# Designing a minibinder against an Elstera HPt domain-containing protein

Target, the HPt domain-containing protein from Elstera: MQATALEARDQRSFGRRTLLDTNQLSELRNILSPCDLRKLIGDVIGVVQQCTRAIRSTRGRATADTLRNAYDLYGTAASFGLMPLASAAERVVSTAKTGDGPQPLSVQARELVSVGETTVEALLVWIDQAAPEKAA

Starting binder: MEAFYRIFKEAVRRLEDIRDRAPPEKAEAVARFIARIIDQFQAQVDRALAYADGDEEEVAEDAEYFEEHVDRVIEFLERLIPSPQ

Computed backbone of the complex, before any changes:
């Protein structure tokens, strides 16, 4: 059992709070070789990193770049089962388009970048376990 | 509005072609994954149209973003789920 409430984010405690839908990702293991799986996940990570860097540079302003990159994050995350990232991106898109939201766009953008970075870390851990580079 | 549906229908056609090319031993896993991608593209269309409020330039811009995303995902899958032979 984890020591704090934040560490109680495991599958049983939060249900839908896991960063990765590992069932969906594991199905890709049945389709792709380990090498191809690493290539695909690397491409996904690259998109997430490019988009979060771009959103960070807009400093949370409602620019076309913020909207375009949040759209890209939303679509990519939703397609590959990165649902907390998809939800964070969706909030940024909604607020940028409507001007309304429960929090300022700059706060949502910082949250989106943070979730994106954490998602990349989770993907790196997952891919090393699911398709390890052969060392032995 | 019609741009989104046109892009989505073309995407479904392309995804179904990928599904149908899968080797028999992988057919069920590929079909499940393709069905999930189709569902996610449909959800993206639904969300994009819910945000659209009659601004034709905004709708066209969003459709362009959707098309670019669709193409990227499908190209990833075409490269990695090989056609037969």
């Amino acid at each position: 059992m984890q020591a704090t409430a934040l560490e109680a984010r495991d599958q049983r405690s939060f249900g839908r709070r896991t960063l990765l839908d590992t069932n969906q990702l594991s199905e890709l293991r049945n389709i792709l070789s380990p090498c191809d799986l690493r290539k695909l996940i690397g491409d996904v990570i690259g998109v997430v990193q490019q988009c979060t860097r771009a959103i960070r540079s807009t400093r949370g302003r409602a620019t076309a770049d913020t909207l375009r990159n949040a759209y890209d994050l939303y679509g990519t995350a939703a397609s590959f089962g990165l649902m907390p990232l998809a939800s964070a991106a969706e909030r940024v898109v909604s607020t940028a388009k409507t001007g309304d939201g429960p929090q300022p766009l700059s706060v949502q953008a910082r949250e989106l970048v943070s979730v994106g970075e954490t998602t990349v870390e989770a993907l790196l851990v997952w891919i090393d376990q699911a398709a390890p580079e052969k060392a032995a | 509005m019609e741009a989104f549906y046109r892009i989505f229908k073309e995407a479904v056609r392309r995804l179904e072609d990928i599904r149908d090319r899968a080797p028999p031993e992988k057919a069920e896993a590929v079909a499940r994954f393709i069905a999930r991608i189709i569902d996610q593209f449909q959800a993206q269309v639904d969300r994009a149209l819910a945000y659209a409020d009659g601004d034709e330039e905004e709708v066209a811009e969003d459709a362009e973003y959707f098309e670019e995303h669709v193409d990227r995902v499908i190209e990833f899958l075409e490269r990695l789920i090989p056609s037969p032979q």

All structures and binding effects described here were predicted by computation rather than measured.

## Trial 1: L80A

The predicted effect of L80A on binding was strongly positive, and the variant became the parent sequence. In binder helix 3, leucine had lain against target L32, D36 and L40. Alanine kept the two leucine contacts and no longer reached the aspartate, suggesting that a small side chain fitted this spot more comfortably.

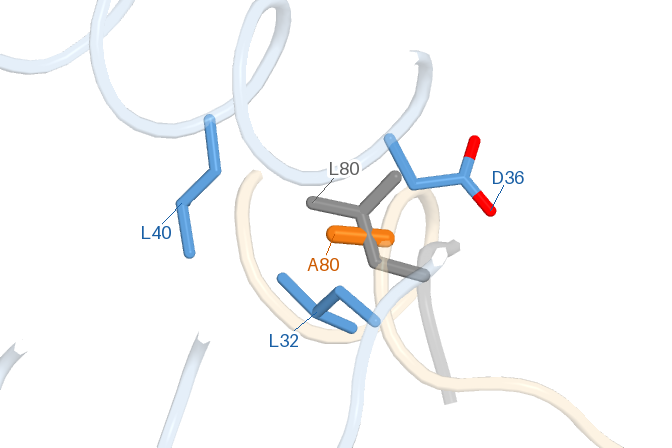
L80A with target L32, D36 and L40, showing the old side chain in gray, the new one in orange and target residues in blue. Each close-up shows one of several predicted models, with close polar atoms joined by dashes; a bond that most other predictions lack is treated as absent in the text.

## Trial 2: R47I and A80F

The R47I/A80F form was predicted to grip the target less tightly and was dropped. In helix 2, isoleucine touched target Y74 and E90, as arginine had. Phenylalanine extended beyond the target's leucines to its charged D36 and K39. Renewed bulk at position 80 may have hurt, although neither substitution was tested alone.

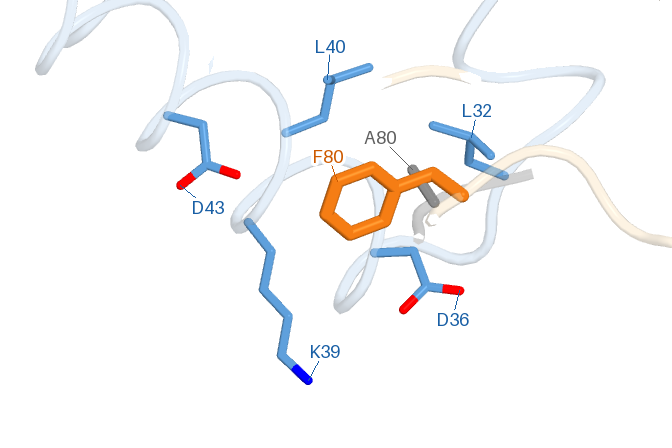
A80F with target L32, D36, K39 and L40.

## Trial 3: R47F and Y51L

R47F with Y51L seemed to help predicted binding, and both entered the parent sequence. F47 retained target Y74 and E90 and added V93, a plausible nonpolar partner for its ring. Further along helix 2, L51 gave up tyrosine's hydrogen bond to target S94 but still rested against S94 and K97. Binder A48 also met target Y71. The gain belonged to the pair.

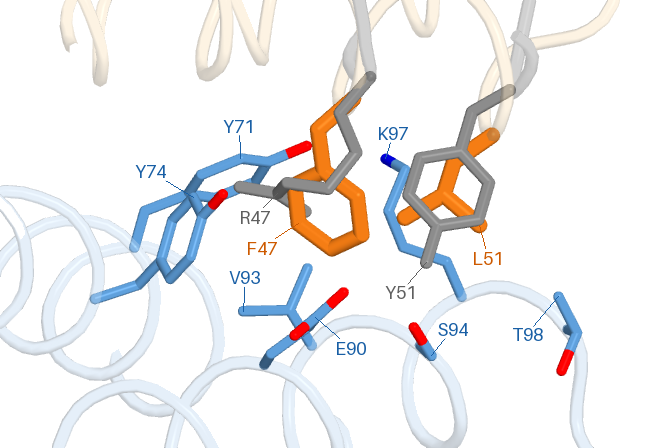
R47F and Y51L with target Y71, Y74, E90, V93, S94 and K97.

## Trial 4: L51R and Y65F

The computed effect of L51R with Y65F was about neutral, so the parent sequence stayed. R51 formed a salt bridge with target E90 and a hydrogen bond to S94, while F65, in helix 3, kept tyrosine's contacts with target L67, R68 and Y71. The new polar bonds may only have repaid the cost of removing water from the charged groups.

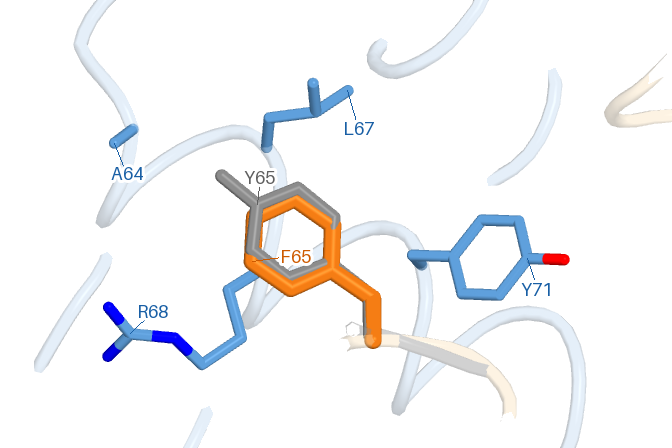
Y65F with target L67, R68 and Y71.

## Trial 5: Y65F

The Y65F form was modelled to hold the target about as tightly as the parent sequence and was not adopted. The ring still lay against target L67, R68 and Y71, so the hydroxyl appeared dispensable. This implied that L51R had also made little difference in the previous trial.

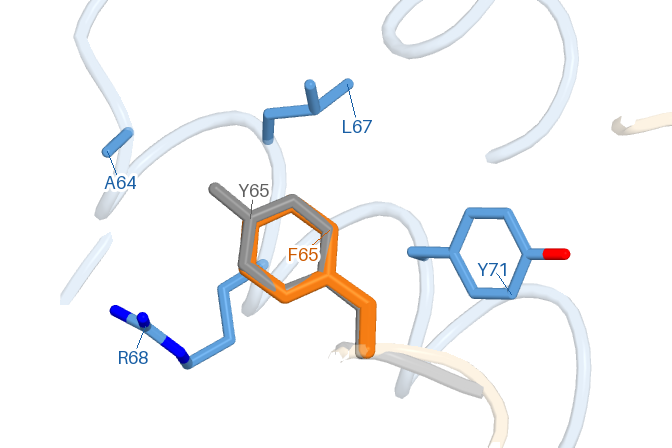
Y65F with target A64, L67, R68 and Y71.

## Trial 6: F47N and H69D

F47N with H69D appeared to hurt predicted binding, and both were discarded. Asparagine only grazed target Y74 and E90 and lost V93. In helix 3, histidine had hydrogen-bonded to target D72 and rested on G75 and T76. Aspartate kept only G75 and placed a negative charge near D72. Lost packing and repulsion could each have contributed.

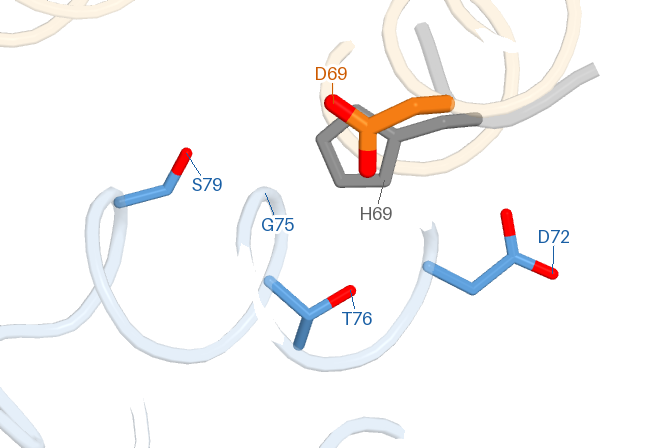
H69D with target D72, G75 and T76.

## Trial 7: A3E

The predicted effect of A3E was essentially neutral, and it was not carried forward. Neither alanine nor glutamate at this helix 1 position made lasting contact with the target, which probably explained why the added charge mattered little.

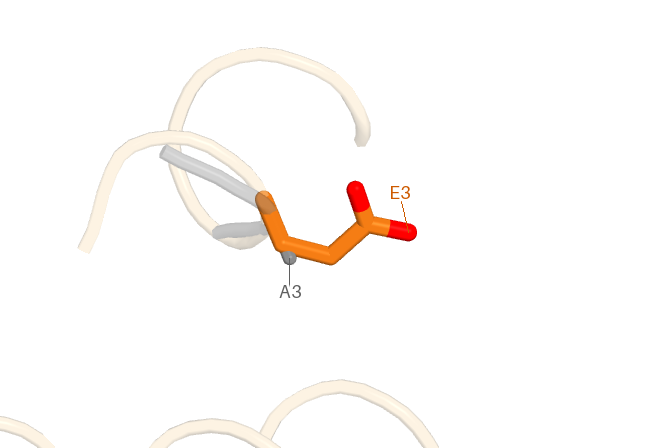
A3E, with no target residue close enough to be drawn.

## Trial 8: Y65R

The Y65R form was predicted to bind far less tightly and was rejected. Arginine still touched target L67 and Y71, but lost R68 and brought its positive charge near target K97. Since phenylalanine had been tolerated, the likely causes were the missing ring and a cation in already positive surroundings.

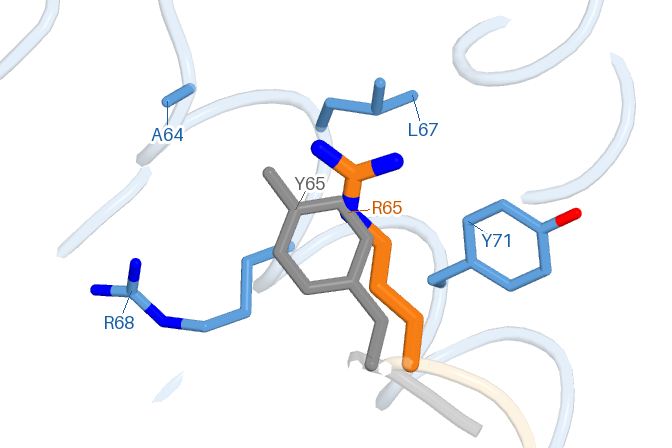
Y65R with target L67, R68 and Y71.

## Trial 9: F33M and F76L

F33M with F76L looked very damaging to predicted binding, and neither was kept. In helix 2, methionine preserved phenylalanine's contacts with target L28 and I31. In helix 3, leucine kept target D43 and gained F80, but lost L40 and V47. The smaller side chain may have left that nonpolar surface poorly covered, though F33M could have shared the blame.

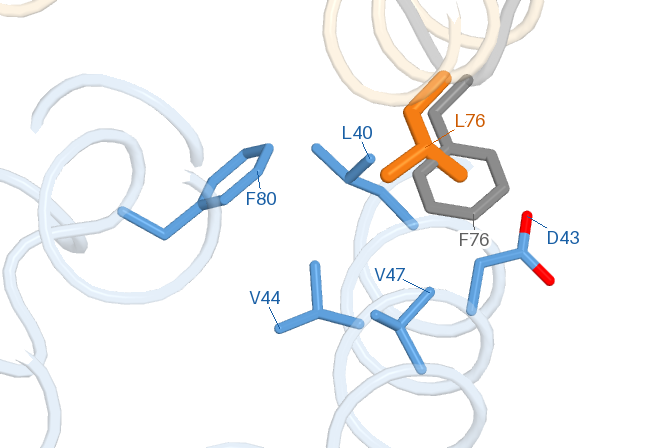
F76L with target L40, D43, V47 and F80.

## Trial 10: E58D

The modelled effect of E58D was about neutral, leaving the parent sequence unchanged. The shorter aspartate in helix 3 no longer packed against target K97 but retained the salt bridge to it. Charge seemed to matter more here than length.

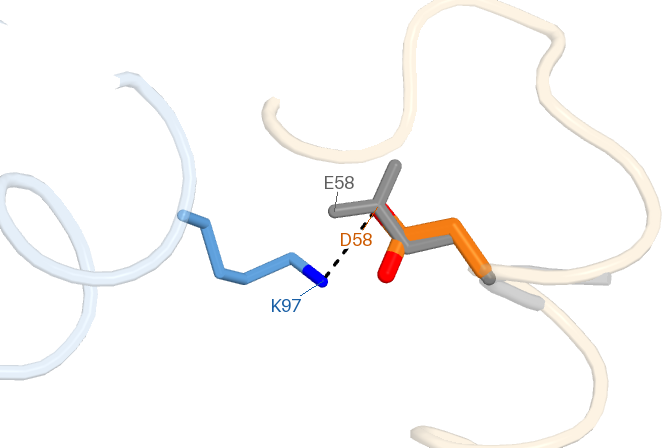
E58D with target K97.

## Trial 11: R36F

The R36F form was expected to hold the target less tightly and was set aside. In helix 2, arginine had lain against target Q24 and formed a salt bridge with E27. Phenylalanine touched Q24 and S79 but could not pair with the acid. Binder R32 took up a bridge to E27, apparently without making up the loss.

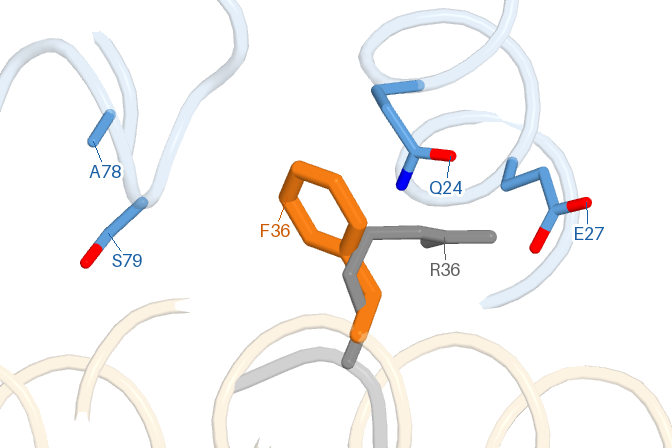
R36F with target Q24, E27 and S79.

## Trial 12: K26E and Q40E

K26E with Q40E seemed to weaken predicted binding, so the parent sequence stood. In the binder loop before helix 2, K26 had hydrogen-bonded to the target backbone at N30 and I31. Glutamate, unable to donate such bonds through its side chain, merely touched I31. In helix 2, E40 met target A78 as glutamine had. The lost bonds offered one explanation, but the added charge at position 40 could also have hurt.

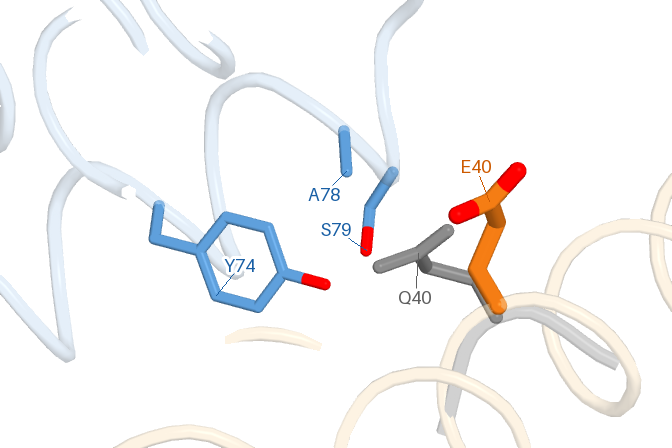
Q40E with target Y74, A78 and S79.

## Trial 13: L51M and L77V

The computed effect of L51M with L77V was negative, and both were dropped. Methionine matched leucine's contacts with target S94 and K97. In helix 3, L77 had reached target L40 and F80, whereas the shorter valine made no persistent contact. This pointed toward L77V, without isolating it.

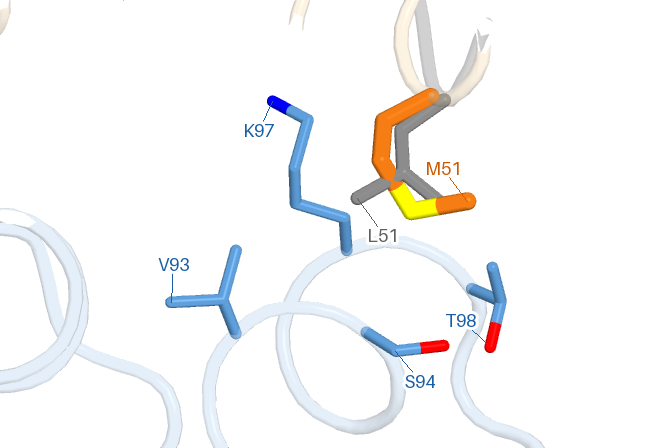
L51M with target V93, S94 and K97.

## Trial 14: F33W and H69S

The F33W/H69S form was predicted to grip less tightly and was not retained. Tryptophan added target L40 and F80 to the existing L28 and I31 contacts. Serine lost histidine's hydrogen bond to target D72 and only brushed G75 and T76. Binder L77 also lost target L40. Either the larger ring crowded its surroundings, or its extra packing may have failed to offset the loss of histidine.

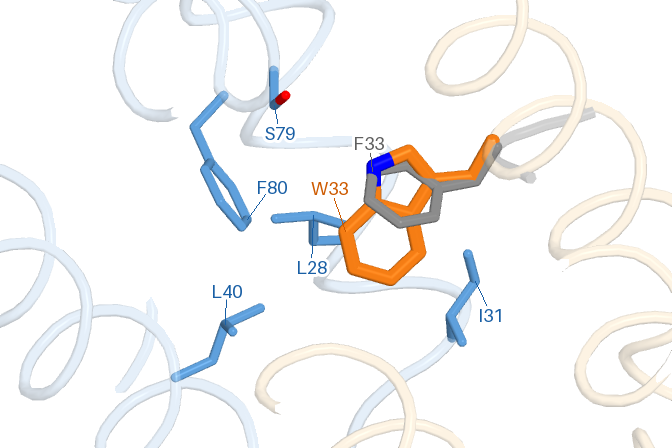
F33W with target L28, I31, L40 and F80.

## Trial 15: R36M

R36M appeared to hurt predicted binding and was discarded. Methionine kept target Q24 but lost the salt bridge to E27, which again passed to binder R32. With both an aromatic and a flexible nonpolar replacement faring worse, arginine's charge seemed the valuable feature. Both variants also lost the contact between binder L77 and target L40, so indirect effects were possible.

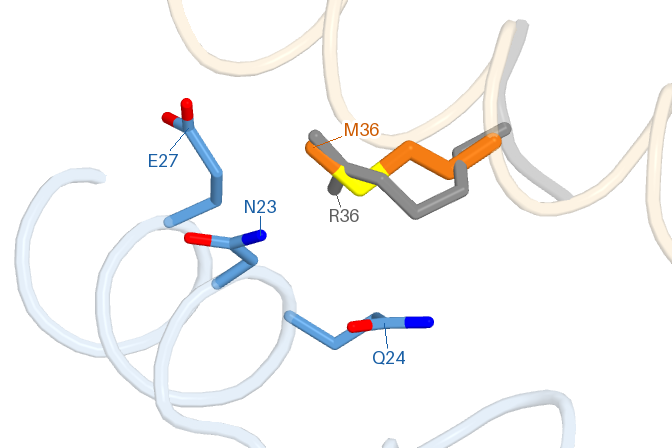
R36M with target Q24 and E27.

## Trial 16: Q44M and Y65F

The predicted effect of Q44M with Y65F was positive, and both were carried forward. In helix 2, methionine kept glutamine's contacts with target Y74 and G75 and added packing and a backbone-mediated hydrogen bond with Y71. F65 retained tyrosine's partners. Because Y65F alone had been neutral in the same parent sequence, Q44M probably supplied the gain, perhaps by fitting nonpolar atoms against the target's tyrosines.

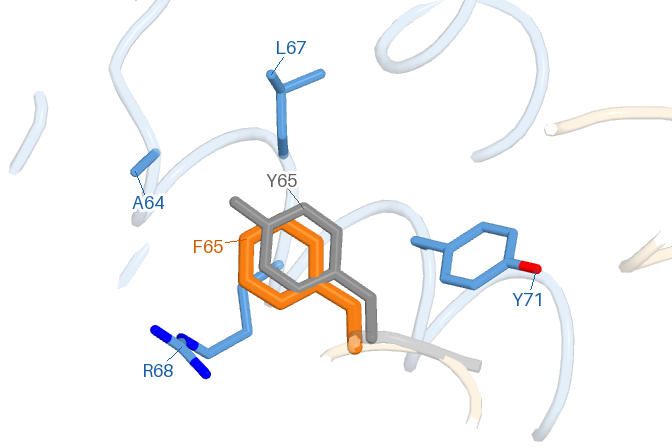
Y65F with target L67, R68 and Y71.

## What this target wants from a binder

The best design combined Q44M, R47F, Y51L, Y65F and L80A. It was predicted to bind far better than the starting binder, with a confidently modelled interface.

Final binder: MEAFYRIFKEAVRRLEDIRDRAPPEKAEAVARFIARIIDQFQAMVDFALALADGDEEEVAEDAEFFEEHVDRVIEFLERAIPSPQ

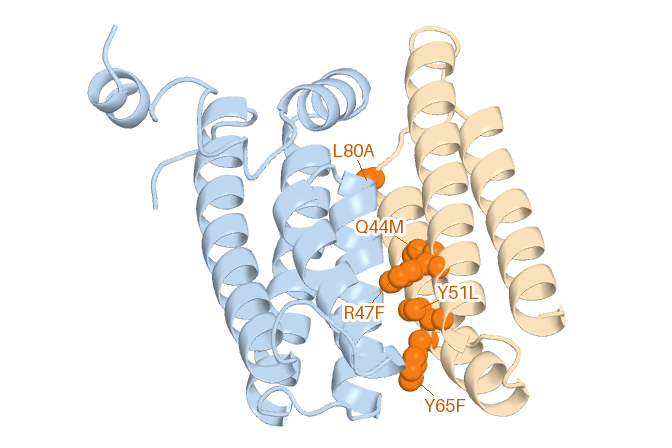
The final complex, with the target in pale blue, the binder in pale orange and side chains that differ from the start as orange spheres.

Binder helices 2 and 3 carried most of the interface. The predictions favored nonpolar packing by binder M44, F47 and L51 along target Y71, Y74, V93 and K97, although position 51 also tolerated arginine. They favored an aromatic ring at binder position 65, against target L67, R68 and Y71, and a small alanine at position 80, beside target L32 and L40. Binder F33, F76 and L77 covered target L28, V47 and L40 respectively and seemed worth preserving, though they were changed only in paired substitutions.

Among polar contacts, the predictions favored arginine at binder position 36 for target E27 and accepted either acid at position 58 for target K97. Paired trials also supported keeping binder K26 for the target backbone near N30, and binder H69 for target D72.

The predictions argued against arginine at binder position 65, nonpolar replacements at 36 and bulk at 80. More tentatively, they disfavored an acid facing target D72 and smaller side chains at binder positions 47, 76 and 77.